# A minibinder against a bacterial LuxR family transcriptional regulator

The starting design is an 89-residue minibinder that lays its second helix across a bacterial LuxR family transcriptional regulator, with support from its first.

Target: MSKTIRILLVDDHAVVRVGLRALLDAQPDMEVVGEAATAADAVRQCAMLRPDVVLMDIRLPDRTGIDACAEIRRMGMPCQVLMLTSYADDALVLDALKAGAAGYVLKHLDTDDLVRAIRAVAEGDAVLDPKVTAAVVAQVQKAEEEQRRAAFRDLSDRELEVLALVAQGKSNAEIAEILTLSPVTVRNHVSTILQKLGLSNRIEAATYAVRHGIDVLVPSPGQPPDERK

Starting design: GLEEMRLAKIALNYRKIAAYRAMIAAAKTRVAELRIELPRSGDPDKVRYDIDNNQFAIRLLQRVIEMRFEHIARLKSKIANGSLDIDND

Co-folded model of the target and the binder:
Amino acid sequence: MSKTIRILLVDDHAVVRVGLRALLDAQPDMEVVGEAATAADAVRQCAMLRPDVVLMDIRLPDRTGIDACAEIRRMGMPCQVLMLTSYADDALVLDALKAGAAGYVLKHLDTDDLVRAIRAVAEGDAVLDPKVTAAVVAQVQKAEEEQRRAAFRDLSDRELEVLALVAQGKSNAEIAEILTLSPVTVRNHVSTILQKLGLSNRIEAATYAVRHGIDVLVPSPGQPPDERK
Amino acid sequence: GLEEMRLAKIALNYRKIAAYRAMIAAAKTRVAELRIELPRSGDPDKVRYDIDNNQFAIRLLQRVIEMRFEHIARLKSKIANGSLDIDND
Repeated sequence: MSKTIRILLVDDHAVVRVGLRALLDAQPDMEVVGEAATAADAVRQCAMLRPDVVLMDIRLPDRTGIDACAEIRRMGMPCQVLMLTSYADDALVLDALKAGAAGYVLKHLDTDDLVRAIRAVAEGDAVLDPKVTAAVVAQVQKAEEEQRRAAFRDLSDRELEVLALVAQGKSNAEIAEILTLSPVTVRNHVSTILQKLGLSNRIEAATYAVRHGIDVLVPSPGQPPDERK
Repeated sequence: GLEEMRLAKIALNYRKIAAYRAMIAAAKTRVAELRIELPRSGDPDKVRYDIDNNQFAIRLLQRVIEMRFEHIARLKSKIANGSLDIDND
């Protein structure tokens, strides 16, 4: 019973469009409703034809397909954009996803996998190959690490160790023992930490440190330096 | 009748196969030309991209030709068996 998936093909190689049209029109649940060879034409035809899926190449003669995707998404259209390209570039993948693409697949894929990807995107699923998925996860993890480092940027290595132990609920005497410092030195570090972070008291410092992931940044306070770079 | 329609579809499939084979041959020629151009190009990334797209087109057309032969086989089977079933593309 499924509604026919209406597809707009965007690629500046005519022989690719012929092959894609022939493949997709042979599917009982698909119809190619238009073709575009430029980003400008893709945006115009998307508005006119209102396809369900736009199959979009990144490299187009006037602008990138990523730019076209962003413009289509800004128009508030319900269509899904699936990027289809020869490039396996992690930066382009992230740019496409930020522009609102529903998926990013390589032209090296099996043709049956392409048909499955179009169906998945039409149903509202995201489609990424495993290499692209790994790149996205790695970039999110990198951004989280940078955010954690930014939260504690002004603290010295020793101040970080003190703060990590404060977040664990250790007293100044306990911290002094763990770090081989005097209790007066620990108290001065806590005071300096509060000043640098703009906080009023030890409870606020502990809360701030836990919230911003001090345990990830300093997992073994008081141990010799390891992979904390 | 039904048999004449099926025979017409078989003939159409063979004409499509011939057209696709001609396009594959042209795409292979284009790849060969681009490979000669690549070491002299001022934009080698574009030349590689064009090579990849022609190779992708070849794979698409090869798959489509396979689908046309599969359709021919189904139509021939229906003719041989006298089937009244609905013909699918």

Binder Phe56, Ala57, Leu60, Leu61 and Val64 cover a largely nonpolar target helix, from Val15 to Leu23. On one side, binder Tyr49, Asp50 and Asn53 hydrogen-bond to target loops; on the other, binder Arg63 pairs with target Asp112. All structures and binding outcomes here come from computation, not experiment.

## Round 1

Problem: What do Ala57Gly and Leu61Phe do in the second helix?

Solution: Computed binding goes up, and this variant becomes the reference, the design that further replacements build on. Leu61 met target Gly19; the larger ring also covers Val15 and Val18, plausibly burying more nonpolar surface. Glycine gives up most of alanine's contact with target Val15 and Val16.

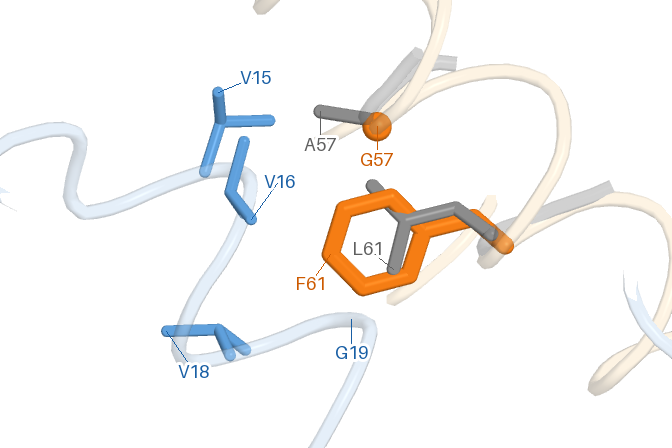
Leu61Phe and Ala57Gly near target Val15, Val16, Val18 and Gly19, with old side chains gray, new ones orange and target residues blue. Throughout, dashed lines are the polar contacts of just the one model drawn; a bond that most other predictions lack is treated as absent in the text.

## Round 2

Problem: How do Met23His and Met67Leu, one in each helix, fare?

Solution: The pair ranks better and is carried forward. Histidine keeps methionine's contact with target Val18, while leucine trades packing against target Ala26 for light contact with Leu23, Ala26 and Gln27. These contacts do not explain the gain.

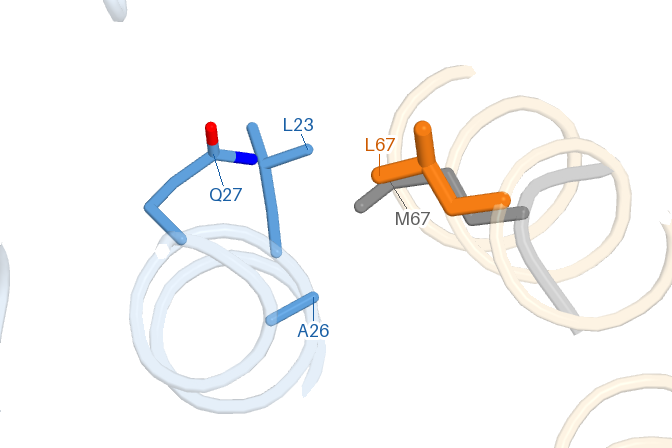
Met67Leu beside target Leu23, Ala26 and Gln27.

## Round 3

Problem: What happens when Gly57Ala restores the methyl group?

Solution: The ranking hardly moves, so glycine stays. Alanine rests against target Val15 and Val16, where glycine only grazes Val15. This indifference suggests that Phe61 drove the gain in round 1.

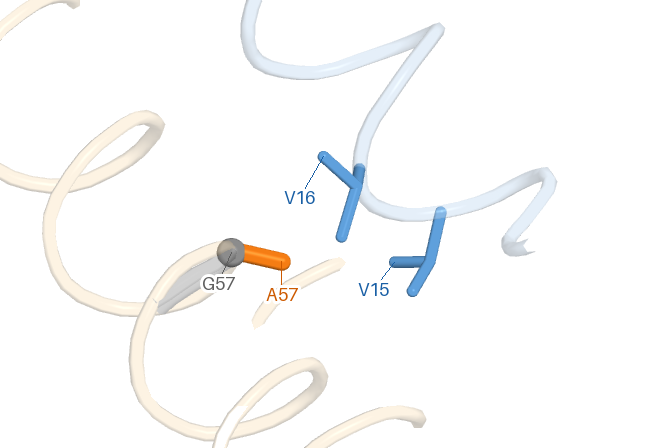
Gly57Ala facing target Val15 and Val16.

## Round 4

Problem: What follows from Val64Ala, further along the second helix?

Solution: It ranks better and becomes the reference. Alanine keeps valine's contact with target Ala22 but releases Leu23. Binder Leu60 and Arg63 now reach that leucine, and Phe61 reaches target Ala22, so the smaller side chain may let the helices settle closer.

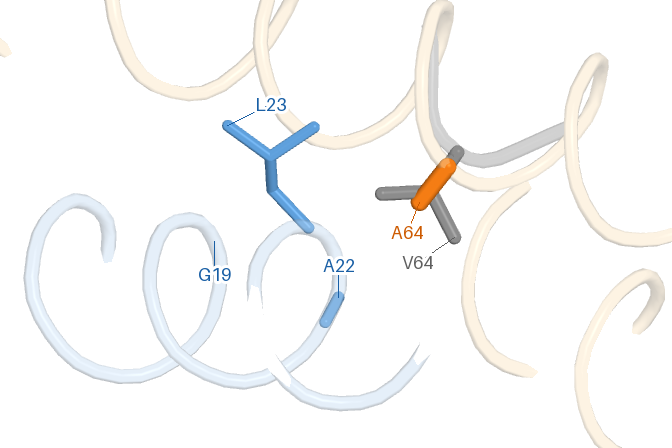
Val64Ala near target Gly19, Ala22 and Leu23.

## Round 5

Problem: How does Gly57Val with Leu60Ser compare?

Solution: Computed binding drops sharply, and both are discarded. Valine adds packing against target Val15 and Val16, but serine loses leucine's hold on target Leu20 and Leu23, keeping only Gly19. Lost hydrophobic cover, crowding at position 57, or both could be responsible.

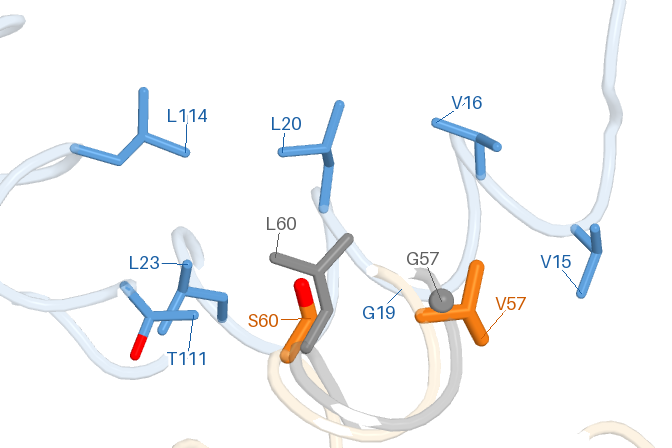
Leu60Ser and Gly57Val among target Val15, Val16, Gly19, Leu20 and Leu23.

## Round 6

Problem: What is the effect of Phe61Tyr and Leu67Arg?

Solution: The variant ranks far worse and is dropped. Both positions keep their target partners, Val18, Gly19 and Ala22 for the ring and Ala26 for position 67, though binder His23 loses target Val18. Placing a hydroxyl or a charge against nonpolar surface may be costly.

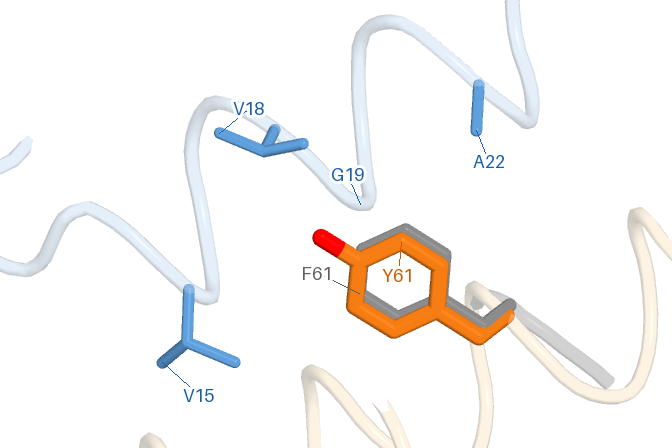
Phe61Tyr over target Val15, Val18, Gly19 and Ala22.

## Round 7

Problem: Where do Asn53Gln and Phe56Ile leave the design?

Solution: About level, so the reference stands. Isoleucine loses the ring's contacts with target Val16, Leu20 and Leu84, lying against Lys107 and His108. Glutamine adds a hydrogen bond to target Ser86, while binder Tyr49 loses its bond to target Asp57. Gains and losses may cancel.

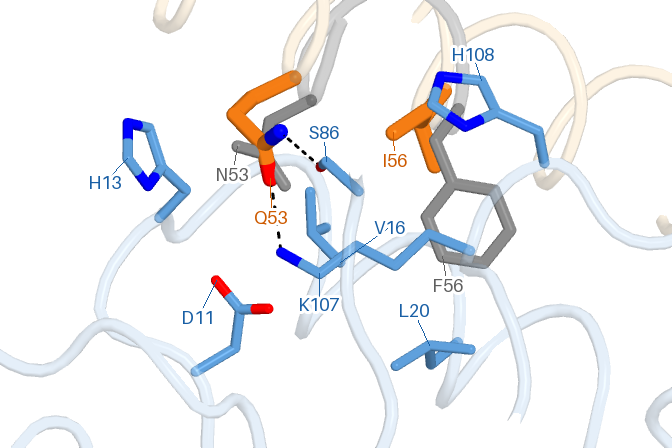
Asn53Gln and Phe56Ile among target His13, Val16, Leu20, Ser86, Lys107 and His108.

## Round 8

Problem: What comes of Phe61Ile with Arg63Glu?

Solution: Computed binding falls steeply; neither is kept. Isoleucine loses the ring's contact with target Ala22. Glutamate hydrogen-bonds to target Thr111 but forfeits the salt bridge to Asp112, whose negative charge may repel it. Either replacement could account for the fall.

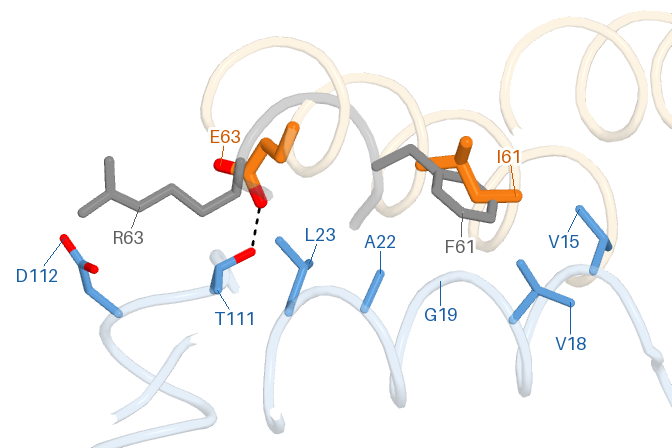
Phe61Ile and Arg63Glu near target Val18, Ala22, Thr111 and Asp112.

## Round 9

Problem: How do Gly57Ser and Leu67Arg rank?

Solution: Far worse, leaving the reference unchanged. Serine sits more firmly against target Val15 than glycine did, and arginine keeps leucine's contact with target Ala26. Leu67Arg also appeared in round 6, making it a suspect, though neither round isolates it.

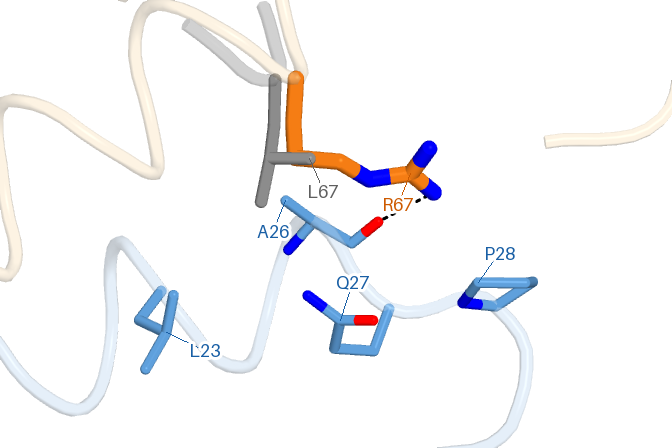
Leu67Arg beside target Leu23, Ala26, Gln27 and Pro28.

## Round 10

Problem: What does Phe56Ser do alone?

Solution: Computed binding goes down, so phenylalanine remains. Its ring nestles among target Val16, Leu20, Leu84 and Lys107, whereas serine merely brushes Lys107, probably leaving a hydrophobic hollow unfilled.

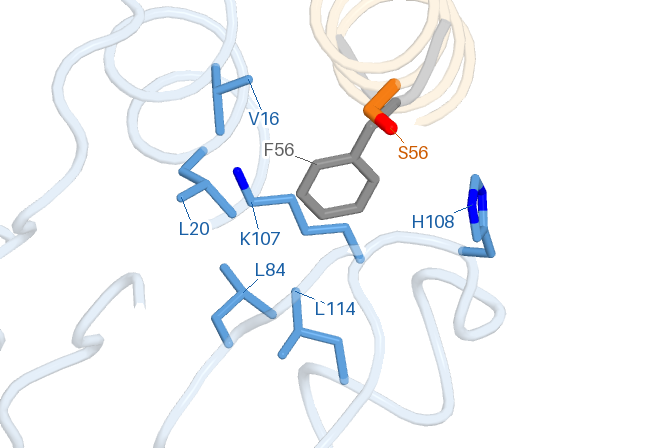
Phe56Ser among target Val16, Leu20, Leu84 and Lys107.

## Round 11

Problem: What if Leu60Ile accompanies Phe61Lys?

Solution: The pair ranks far worse and is set aside. Isoleucine retains leucine's contacts and adds target Thr111. Lysine loses target Ala22 and brings a charge toward Val18 and Gly19. That mismatch is a plausible cause, although isoleucine's branching near the backbone also suits helices less well.

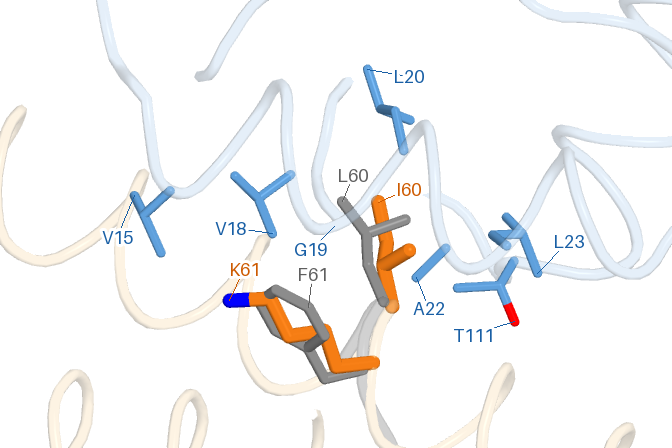
Leu60Ile and Phe61Lys near target Val18, Gly19, Leu20, Ala22, Leu23 and Thr111.

## Round 12

Problem: How does the design respond to Thr29Val and Gly57Ala?

Solution: Computed binding holds roughly steady, and neither is adopted. Position 29, in the first helix, makes no lasting target contact with either residue. Alanine firms up the contact with target Val15, again without evident benefit.

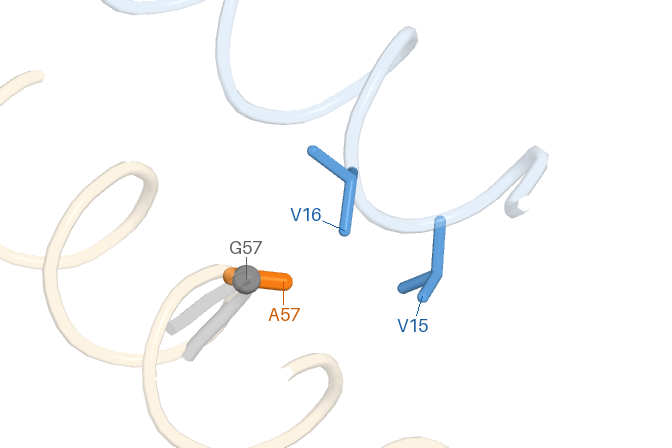
Gly57Ala beside target Val15 and Val16.

## Round 13

Problem: What happens when Asp50Thr and Asp52Asn remove two negative charges?

Solution: The ranking is much the same, so the aspartates stay. Threonine preserves the hydrogen bond to target His13 and also leans against it; asparagine, like aspartate, only skims target Ser86. Neither charge seems essential.

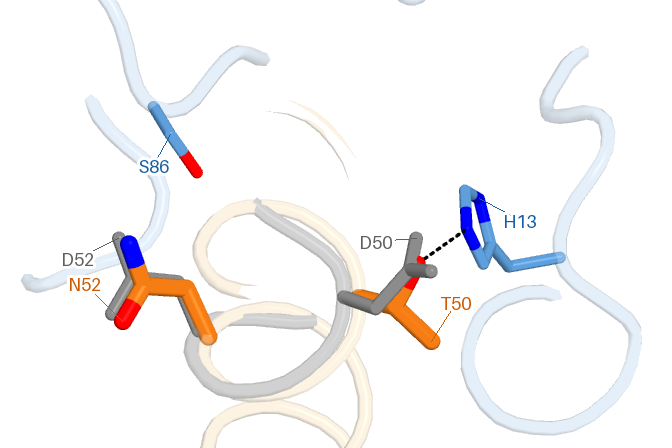
Asp50Thr and Asp52Asn near target His13 and Ser86.

## Round 14

Problem: How does Gly57Leu fare by itself?

Solution: It ranks far worse, and glycine is retained. Leucine presses against target Val15 and Val16, but binder Tyr49, Asp50 and Asn53 all lose contacts with target His13. Its bulk probably wedges this part of the interface open.

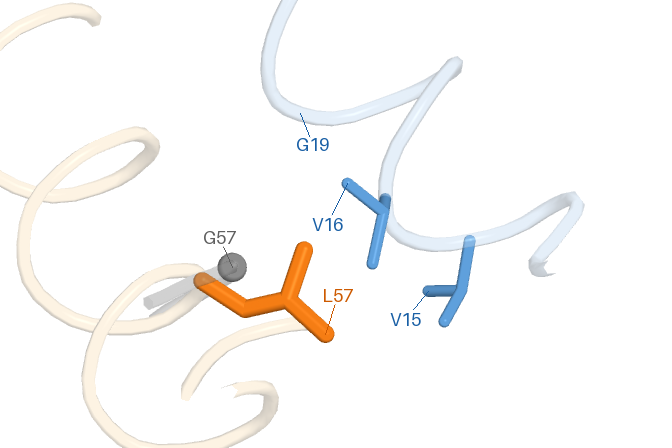
Gly57Leu facing target Val15, Val16 and Gly19.

## Round 15

Problem: What does Met5Arg do early in the first helix?

Solution: Computed binding is essentially unchanged, and the reference stands. Neither side chain steadily touches the target, which probably explains why the added charge matters little.

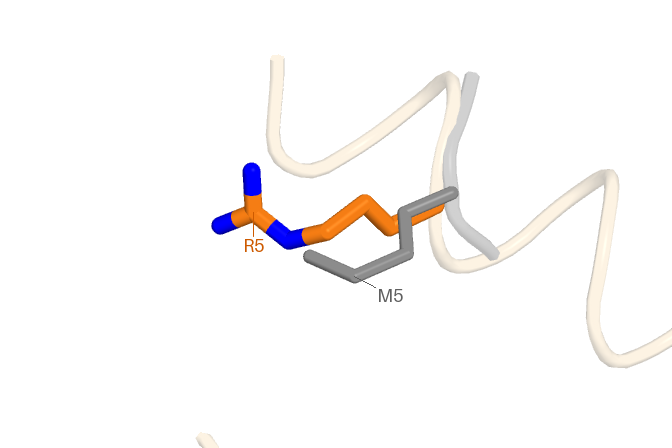
Met5Arg, with no target residue close enough to draw.

## Round 16

Problem: What results from Asp50Met and Asp52Thr?

Solution: They rank about level with the reference and are not kept. Methionine gives up the hydrogen bond to target His13, but binder Asn53 gains one there, perhaps compensating. Position 52 still makes only glancing contact with target Ser86.

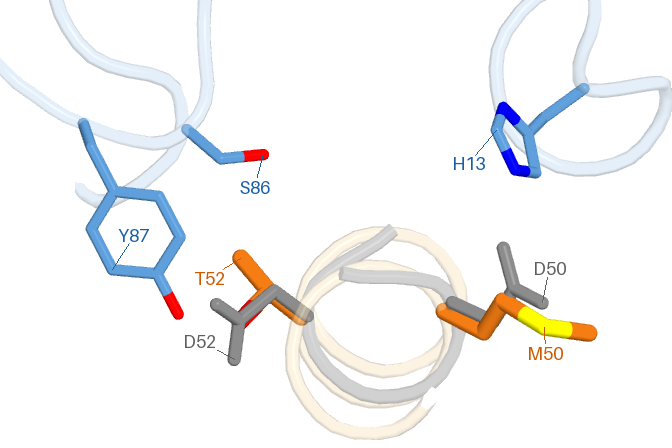
Asp52Thr and Asp50Met near target His13, Ser86 and Tyr87.

## What this target wants from a binder

The best design is the reference from round 4, carrying Met23His, Ala57Gly, Leu61Phe, Val64Ala and Met67Leu. It ranks far better than the start, and its interface is predicted with confidence.

Final design: GLEEMRLAKIALNYRKIAAYRAHIAAAKTRVAELRIELPRSGDPDKVRYDIDNNQFGIRLFQRAIELRFEHIARLKSKIANGSLDIDND

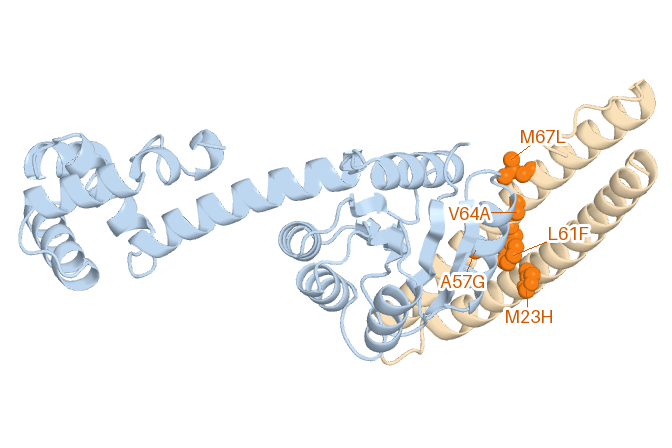
The whole final complex, target pale blue and binder pale orange, with side chains that differ from the start as orange spheres.

The predictions favor a hydrophobic face on the binder's second helix: Phe56 among target Val16, Leu20 and Leu84, Leu60 against target Leu20 and Leu23, and Phe61 over target Val18, Gly19 and Ala22. Small residues belong alongside them, with glycine or alanine at 57 and alanine at 64.

Polar contacts flank this face, with binder Tyr49, Asn53 and Arg59 hydrogen-bonding to target loops and Arg63 pairing with target Asp112. Binder positions 5, 29, 50 and 52 tolerate the replacements tried.

The predictions argue against bulk at binder position 57 and serine at 56. Less certainly, because those replacements came in pairs, they also disfavor polar or charged residues at 60, 61 and 67, and a negative charge at 63.